Designing a minibinder against TATA-box-binding protein

The target is a flowering-plant TATA-box-binding protein, which recognizes promoter DNA. The site is a broad surface of strands and adjoining loops, mixing hydrophobic and polar side chains.

Target sequence: MAEQGLEGSQPVDLSKHPSGIVPTLQNIVSTVNLDCKLDLKAIALQARNAEYNPKRFAAVIMRIREPKTTALIFASGKMVCTGAKSETQSKLAARKYARIVQKLGFPAKFKDFKIQNIVGSCDYEPELFPGLIYRMKQPKIVLLIFVSGKIVITGAKVREETYTAFENIYPVLTEFRKNQQ

The starting binder, a helical protein of 74 residues: NIEEKKGLIYAIRFSIVEALKASGSLEERIRDVKELISLLKIELKRSKDPEERWELEVQIENFKEFLEELEEQQ

Predicted structure:
């Protein structure tokens, strides 16, 4: 039973996911404007779990454990947050980074928070497809289909786009499987 | 700002690598990343748009860095 897996699994809502397969959200990328100029060298010297190598990259890289995430903090006050597995957790993490920056003495705000990208994945059948990059137009989503059977779905700004993109490709996957016999 | 665009591209590509790590062996993940780099190089060869080409080059560079990291774990 392909969709039956783990002890304690909840039944898939077929009205939302007709395929019976729900891609797992693996990573959320968000941005926010702290709306103040930042001294990145000062931040790197004072903050725990921060690194700054300006010859390699023009941002401070900072991490927190909960939500387990990574922030890229730019001198302009722009910040990129990655690593959260939900939109709510991404915003929570971004607020924690903003608070850390505030505690370091910068007048950080929390302006224009936005979910920029949602990455989801699921497994299908290995070696069914050659590797390919599928650029879906509606919704505007990129699906990375690997020979391993992994399918990575990227480009969504809301999770429903991830789910819809998979449901749109699912008939193609099932038809290809039938032709392979 | 170009450095901020690079940062966003890096975060998105890091996200894809994390999705690949969600299942499969280390060897399978290395194979998947090599496959993706090859596919992106094909897209780069076909692309005529300078901004699209720049973005593809940054993506390929980022995935090559992640590949090196994975290969060090073997």
């Amino acid at each position: 039973m392909a969709e039956q897996g783990l002890e304690g699994s909840q039944p898939v809502d077929l009205s939302k996911h007709p395929s019976g397969i729900v891609p797992t959200l693996q990573n959320i990328v968000s941005t926010v404007n702290l709306d103040c100029k930042l001294d990145l060298k000062a931040i790197a010297l004072q903050a725990r779990n921060a690194e700054y190598n300006p010859k390699r990259f023009a941002a401070v890289i900072m991490r927190i454990r909960e939500p387990k995430t990574t922030a890229l903090i730019f001198a302009s006050g722009k910040m990129v947050c990655t690593g959260a597995k939900s939109e709510t957790q991404s915003k929570l993490a971004a607020r924690k980074y903003a608070r850390i920056v505030q505690k370091l003495g910068f007048p950080a705000k929390f302006k224009d928070f936005k979910i920029q990208n949602i990455v989801g994945s699921c497994d299908y059948e290995p070696e069914l497809f050659p590797g390919l990059i599928y650029r879906m137009k509606q919704p505007k989503i990129v699906l990375l289909i690997f020979v391993s059977g992994k399918i990575v779905i990227t480009g969504a700004k809301v999770r429903e786009e991830t789910y819809t993109a998979f449901e749109n490709i699912y008939p193609v996957l099932t038809e290809f499987r039938k032709n392979q016999q | 700002n170009i450095e901020e665009k690079k940062g966003l591209i890096y975060a998105i590509r890091f996200s894809i690598v994390e999705a690949l790590k969600a299942s499969g062996s280390l060897e399978e993940r290395i194979r998947d990343v090599k496959e993706l780099i090859s596919l992106l190089k094909i897209e780069l060869k076909r692309s005529k748009d300078p901004e699209e080409r720049w973005e593809l080059e940054v993506q390929i560079e980022n995935f090559k860095e992640f590949l090196e990291e994975l290969e060090e774990q073997q």

Every structure and outcome here is a computed view of the interface, and none is a laboratory measurement. Each variant edits the binder and is compared with the reference, the best design so far.

Binder Arg31, in helix 2, only grazes target Ser148. Does R31M strengthen or weaken the complex?

Prediction: Does neither. Methionine finds no lasting contact, suggesting that this position contributes little. The starting design remains the reference.

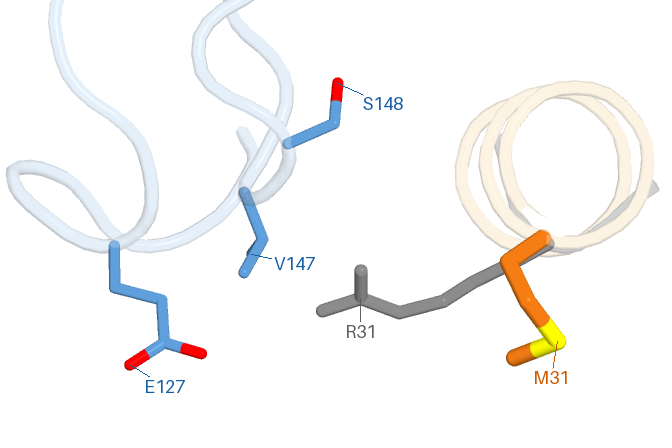
R31M, with the old side chain gray, the new one orange, and target Glu127, Val147 and Ser148 blue. In every panel, a dashed line is a polar contact in that particular model; the description keeps to bonds found in a majority of the models.

Binder Ala11 rests on target Val29 and Thr82, while binder Glu43 touches target Ile133 and forms a salt bridge with Arg135. Is the binder improved by A11Q with E43D?

Prediction: It appears not; modelled binding worsens. Glutamine also reaches target Leu72 and Val80, but binder Ser15 loses its hydrogen bonds. The shorter aspartate keeps only the salt bridge. Either edit could be responsible.

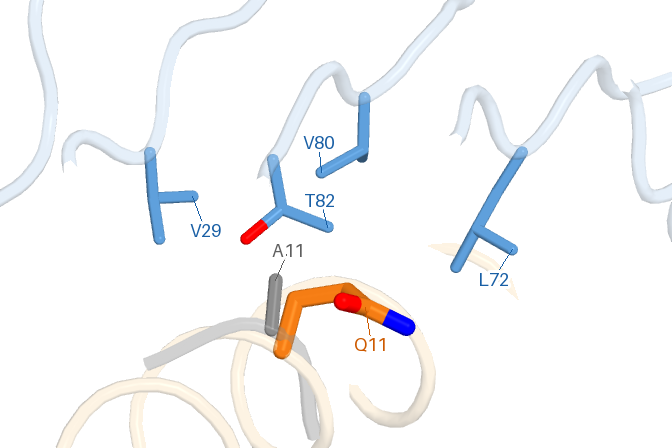
A11Q beside target Val29, Leu72, Val80 and Thr82.

Binder Ser15 hydrogen-bonds to target Asn27 and Thr82 and touches Val119. What does S15N do to affinity?

Prediction: Reduces it sharply. Asparagine keeps those partners and adds target Val29, but binder Ser23 loses its hydrogen bond to target Asp123. The larger side chain may shift helix 1.

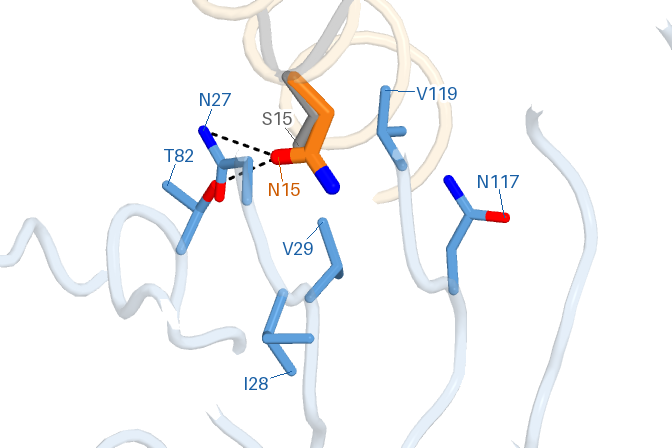
S15N among target Asn27, Val29, Thr82 and Val119.

Binder Glu4 lies against target Phe74 and Lys78 and hydrogen-bonds to Ser76; binder Leu39 covers target Gly131, Leu132 and Ile133. Do E4L and L39F strengthen or weaken the complex?

Prediction: They weaken it greatly. Phenylalanine keeps the same partners, while the new leucine retains only target Lys78. The lost polar anchor may matter, though neither edit is tested alone.

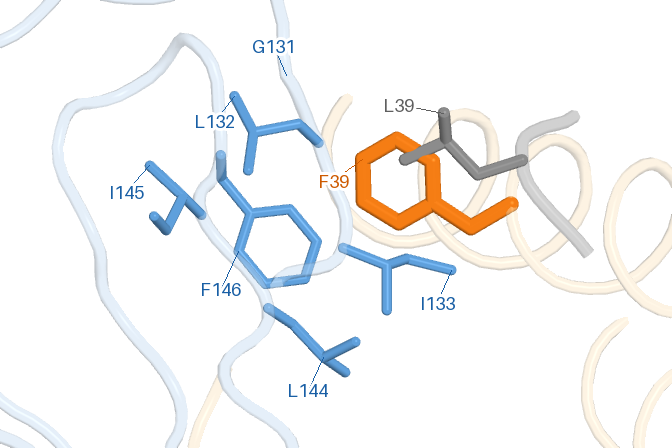
L39F beside target Gly131, Leu132 and Ile133.

Binder Ser15 bonds to target Asn27 and Thr82, and binder Glu43 meets target Ile133 and Arg135. Is the binder improved by combining S15N and E43D?

Prediction: It appears not; modelled binding is much worse. Asparagine adds a bond to the backbone of target Asn27, but aspartate leaves Ile133, and binder Ser23 loses its hydrogen bonds. Given its effect alone, S15N could account for much of this.

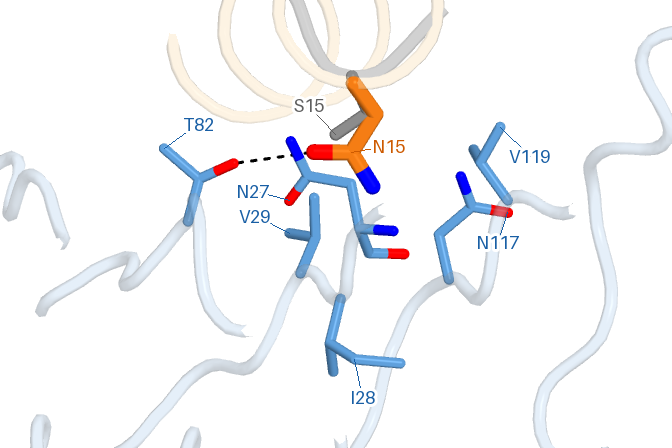
S15N with target Asn27, Ile28, Thr82 and Val119.

Binder Glu3 touches target Ala58. Binder Asp32 rests on target Phe146, hydrogen-bonds to Ser148 and pairs with Lys150. What do E3M and D32I do to affinity?

Prediction: They reduce it sharply. The binder can no longer be placed reliably, so its new contacts are unknown. Isoleucine cannot make aspartate's polar bonds, a plausible but unisolated cause.

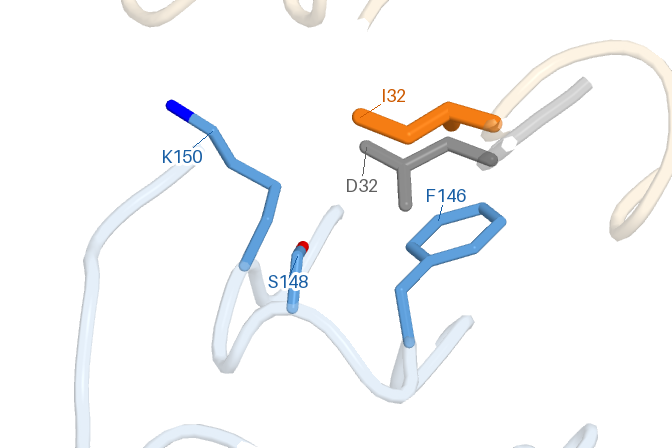
D32I near target Phe146, Ser148 and Lys150.

Binder Glu35 hydrogen-bonds to the backbone of target Gly131 and Val147 and leans on Phe146. Does E35D strengthen or weaken the complex?

Prediction: Weakens it. Aspartate merely brushes target Val147. It has the same charge but is apparently too short to reach those backbone groups.

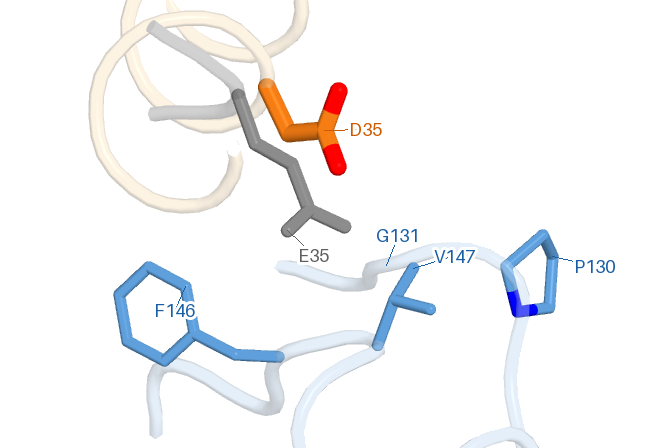
E35D near target Gly131, Phe146 and Val147.

Binder Glu28 has no steady partner, and binder Arg29 sits near the similarly positive target Lys150. Is the binder improved by E28H with R29D?

Prediction: It appears not; modelled binding worsens. Neither new residue holds a contact, and binder Ser23 loses its backbone bond to target Lys150, which may outweigh any relief from repulsion.

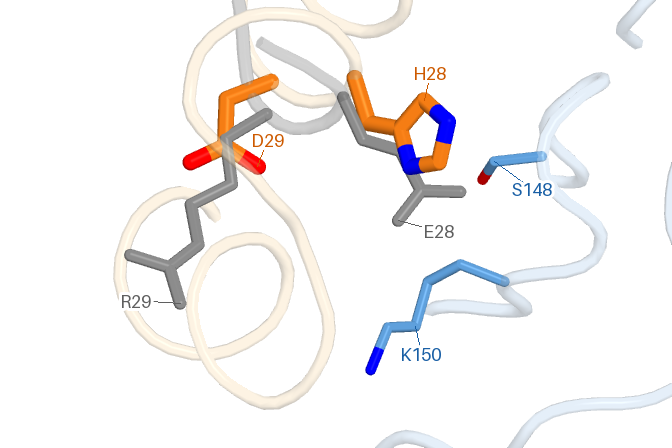
E28H and R29D near target Ser148 and Lys150.

Binder Leu8 touches target Gln116, and binder Ser15 bonds to target Asn27 and Thr82. What do L8M and S15A do to affinity?

Prediction: They raise it, and this variant becomes the reference. Methionine also reaches target Val80, while alanine stays against Asn27 and Val119 without serine's hydrogen bonds. Nonpolar packing may repay that loss, though the credit cannot be divided.

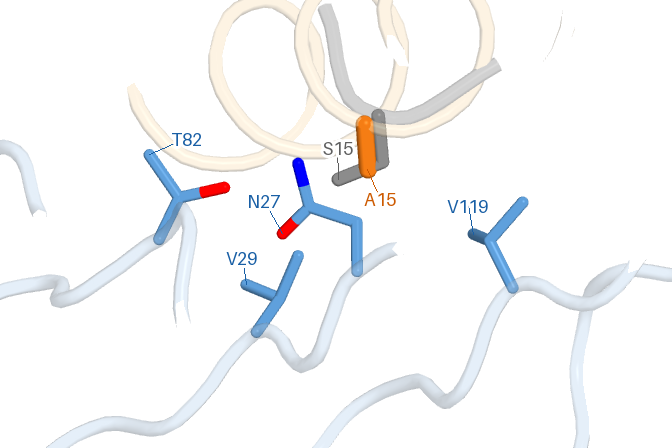
S15A among target Asn27, Val29, Thr82 and Val119.

Binder Ala19 nestles against target Gln26 and Val152. Does A19K strengthen or weaken the complex?

Prediction: Weakens it greatly. Lysine trades both for target Ser121, and binder Leu20 loses its backbone bond to target Lys150. A long, charged side chain probably does not fit here.

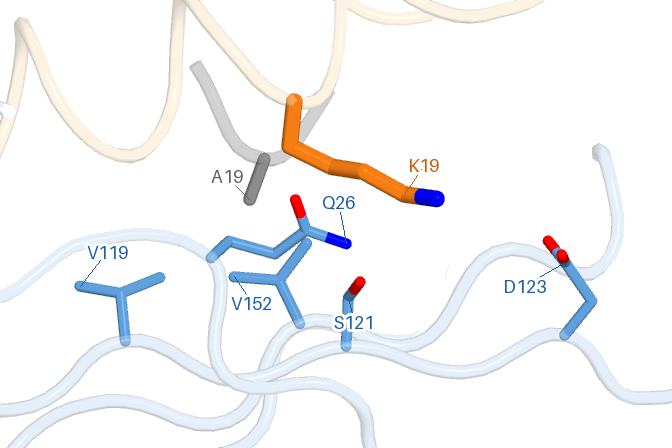
A19K near target Gln26, Ser121 and Val152.

Binder Ile16 presses on target Leu144. Is the binder improved by I16V?

Prediction: It appears not; modelled binding worsens. Valine only skims target Val119, Leu144 and Val152, probably leaving this hydrophobic patch underfilled.

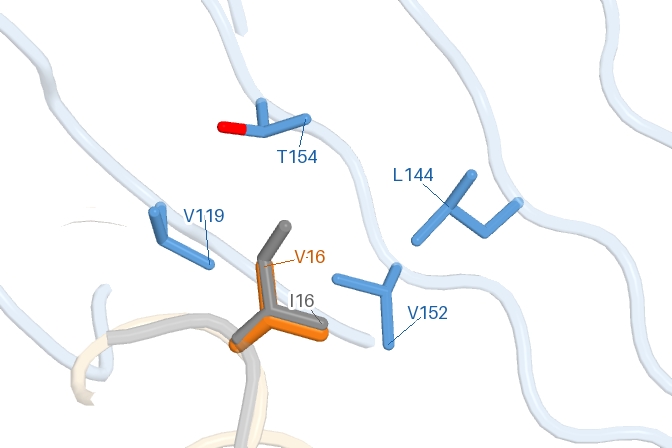
I16V facing target Val119, Leu144 and Val152.

Binder Ser23, in a loop, makes a backbone hydrogen bond to target Lys150, while binder Asp32 meets target Phe146 and Ser148. What do S23Q and D32G do to affinity?

Prediction: They reduce it sharply. Glutamine bonds to target Ser148 instead, and glycine hardly reaches Phe146. Binder Leu20 also loses its bond to target Lys150. Together the edits seem to dismantle a polar network, and glycine may loosen helix 2.

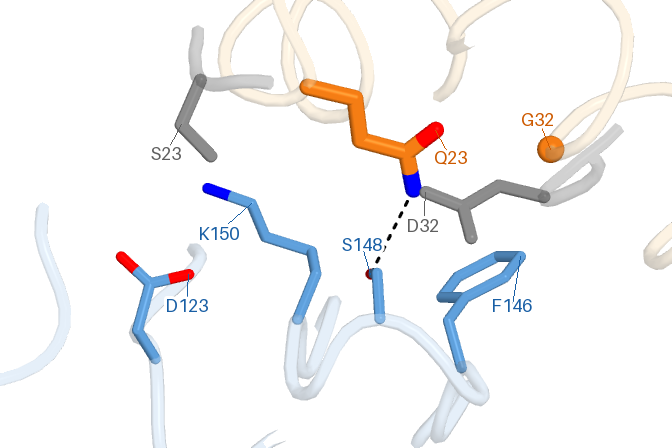
S23Q and D32G near target Asp123, Phe146, Ser148 and Lys150.

Binder Gly7 lightly contacts target Phe57, Leu72 and Phe74; binder Met8 touches target Val80 and Gln116. Do G7D and M8L strengthen or weaken the complex?

Prediction: They weaken it greatly. Aspartate meets target Phe74, leucine loses Val80, and binder Glu3 and Glu4 lose their packing, although Glu4 gains a salt bridge to target Lys78. A charge against a hydrophobic patch is probably costly, but the return to leucine may contribute.

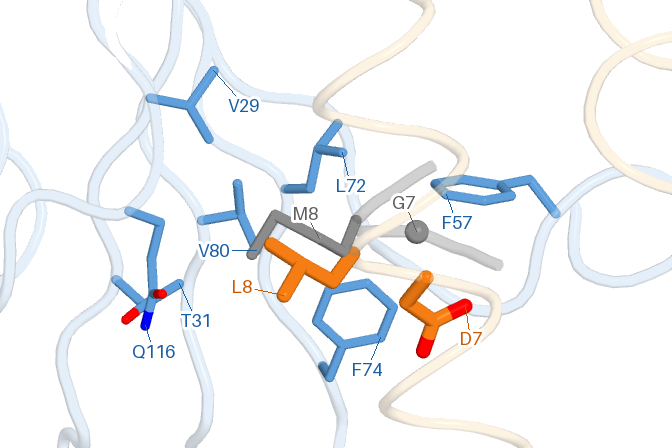
G7D and M8L near target Phe57, Phe74, Val80 and Gln116.

Binder Glu3, near the start of helix 1, touches target Ala58. Is the binder improved by E3R?

Prediction: It appears not; little changes. Arginine makes the same contact, so charge seems unimportant here. The edit is not kept.

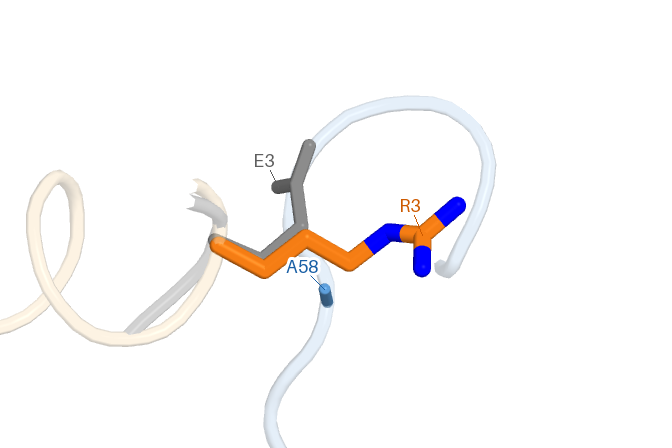
E3R beside target Ala58.

Binder Leu36 sits on target Ile133, Leu144 and Phe146. What does L36Y do to affinity?

Prediction: Reduces it. Tyrosine keeps these partners, but binder Leu40 comes away from target Ile133. The bulkier ring may prop helix 2 off the surface.

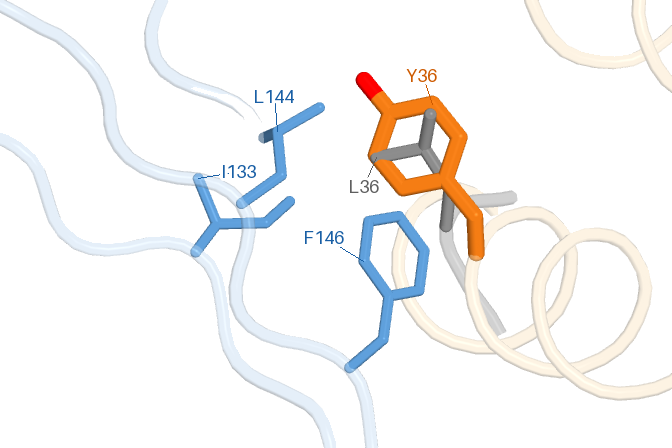
L36Y against target Ile133, Leu144 and Phe146.

Binder Glu18 makes only glancing contact with target Asn27. Does E18D strengthen or weaken the complex?

Prediction: Strengthens it, and the edit joins the reference. Aspartate settles against target Asn27 and hydrogen-bonds to it. Binder Ala11 and Ser23 gain bonds to target Thr82 and Asp123, respectively. The shorter side chain seems to position its carboxylate better.

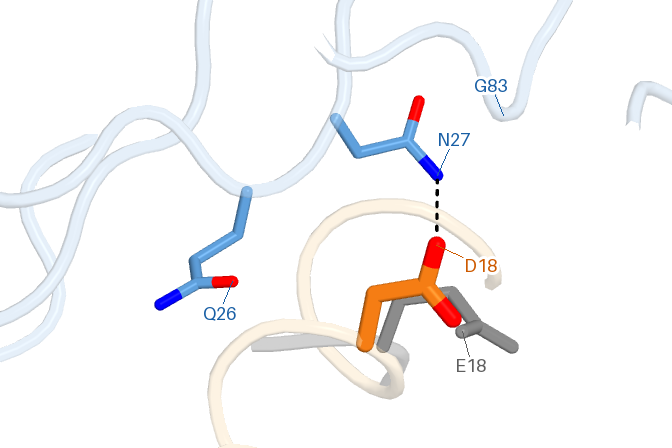
E18D near target Gln26, Asn27 and Gly83.

In this reference, binder Asp32 contacts target Phe146 and Ser148 and forms a salt bridge with Lys150. Is the binder improved by D32R?

Prediction: It appears not; modelled binding worsens. Arginine keeps the first two partners but puts a positive charge beside target Lys150, and nearby hydrogen bonds rearrange. Trading attraction for repulsion is the likely cost.

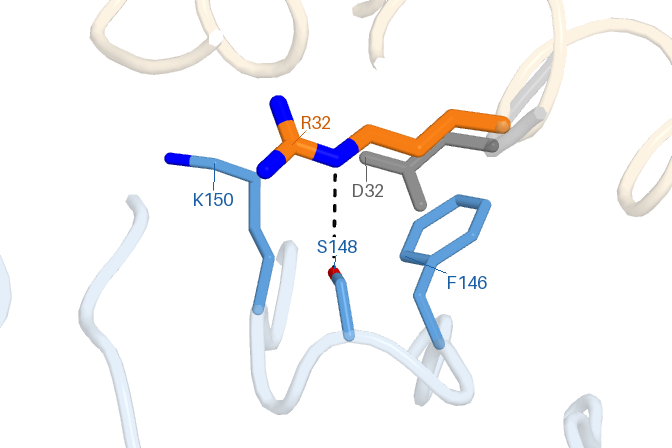
D32R beside target Phe146, Ser148 and Lys150.

Binder Phe14 rests on target Thr82, and binder Arg29 just reaches target Lys150. What do F14L and R29Q do to affinity?

Prediction: They raise it, and both are kept. Each new residue has its predecessor's contact, while binder Ile16 now packs against target Val119. These small differences do not clearly explain the gain or show which edit supplies it.

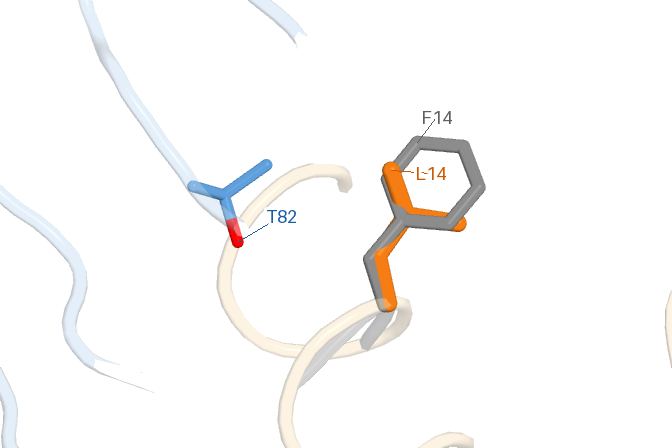
F14L beside target Thr82.

The best design carries L8M, F14L, S15A, E18D and R29Q. It is predicted to be far better than the start, with a confidently modelled interface.

Final sequence: NIEEKKGMIYAIRLAIVDALKASGSLEEQIRDVKELISLLKIELKRSKDPEERWELEVQIENFKEFLEELEEQQ

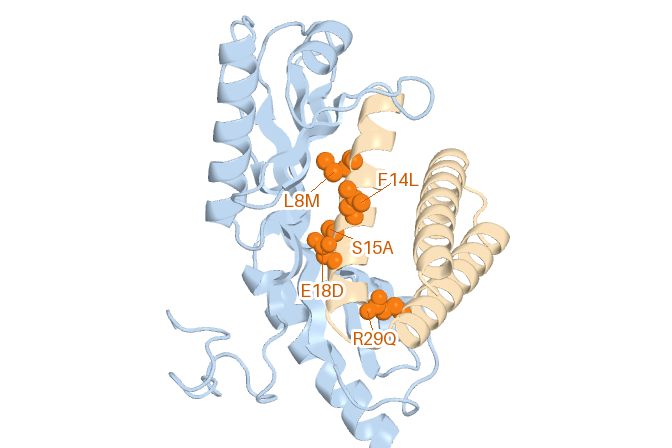
The final complex, with the target pale blue, the binder pale orange, and side chains that differ from the start as orange spheres.

Along binder helix 1, the predictions favor a close fit: alanine at 15 and 19, isoleucine at 16 for the target's hydrophobic patch, and aspartate at 18 to bond with target Asn27. Paired edits give less certain support to binder Glu4, Gly7, Met8, Ala11 and Leu14, and to Ser23 and Gln29 farther along.

On helix 2, they favor binder Asp32 beside target Ser148 and Lys150, binder Glu35 for its reach to the target backbone, and binder Leu36 on target Leu144 and Phe146. Binder Leu39 and Glu43 extend the interface to target Ile133 and Arg135. The predictions argue against added bulk at binder positions 15, 19 and 36, shorter side chains at 16 and 35, and loss of the negative charge at 32.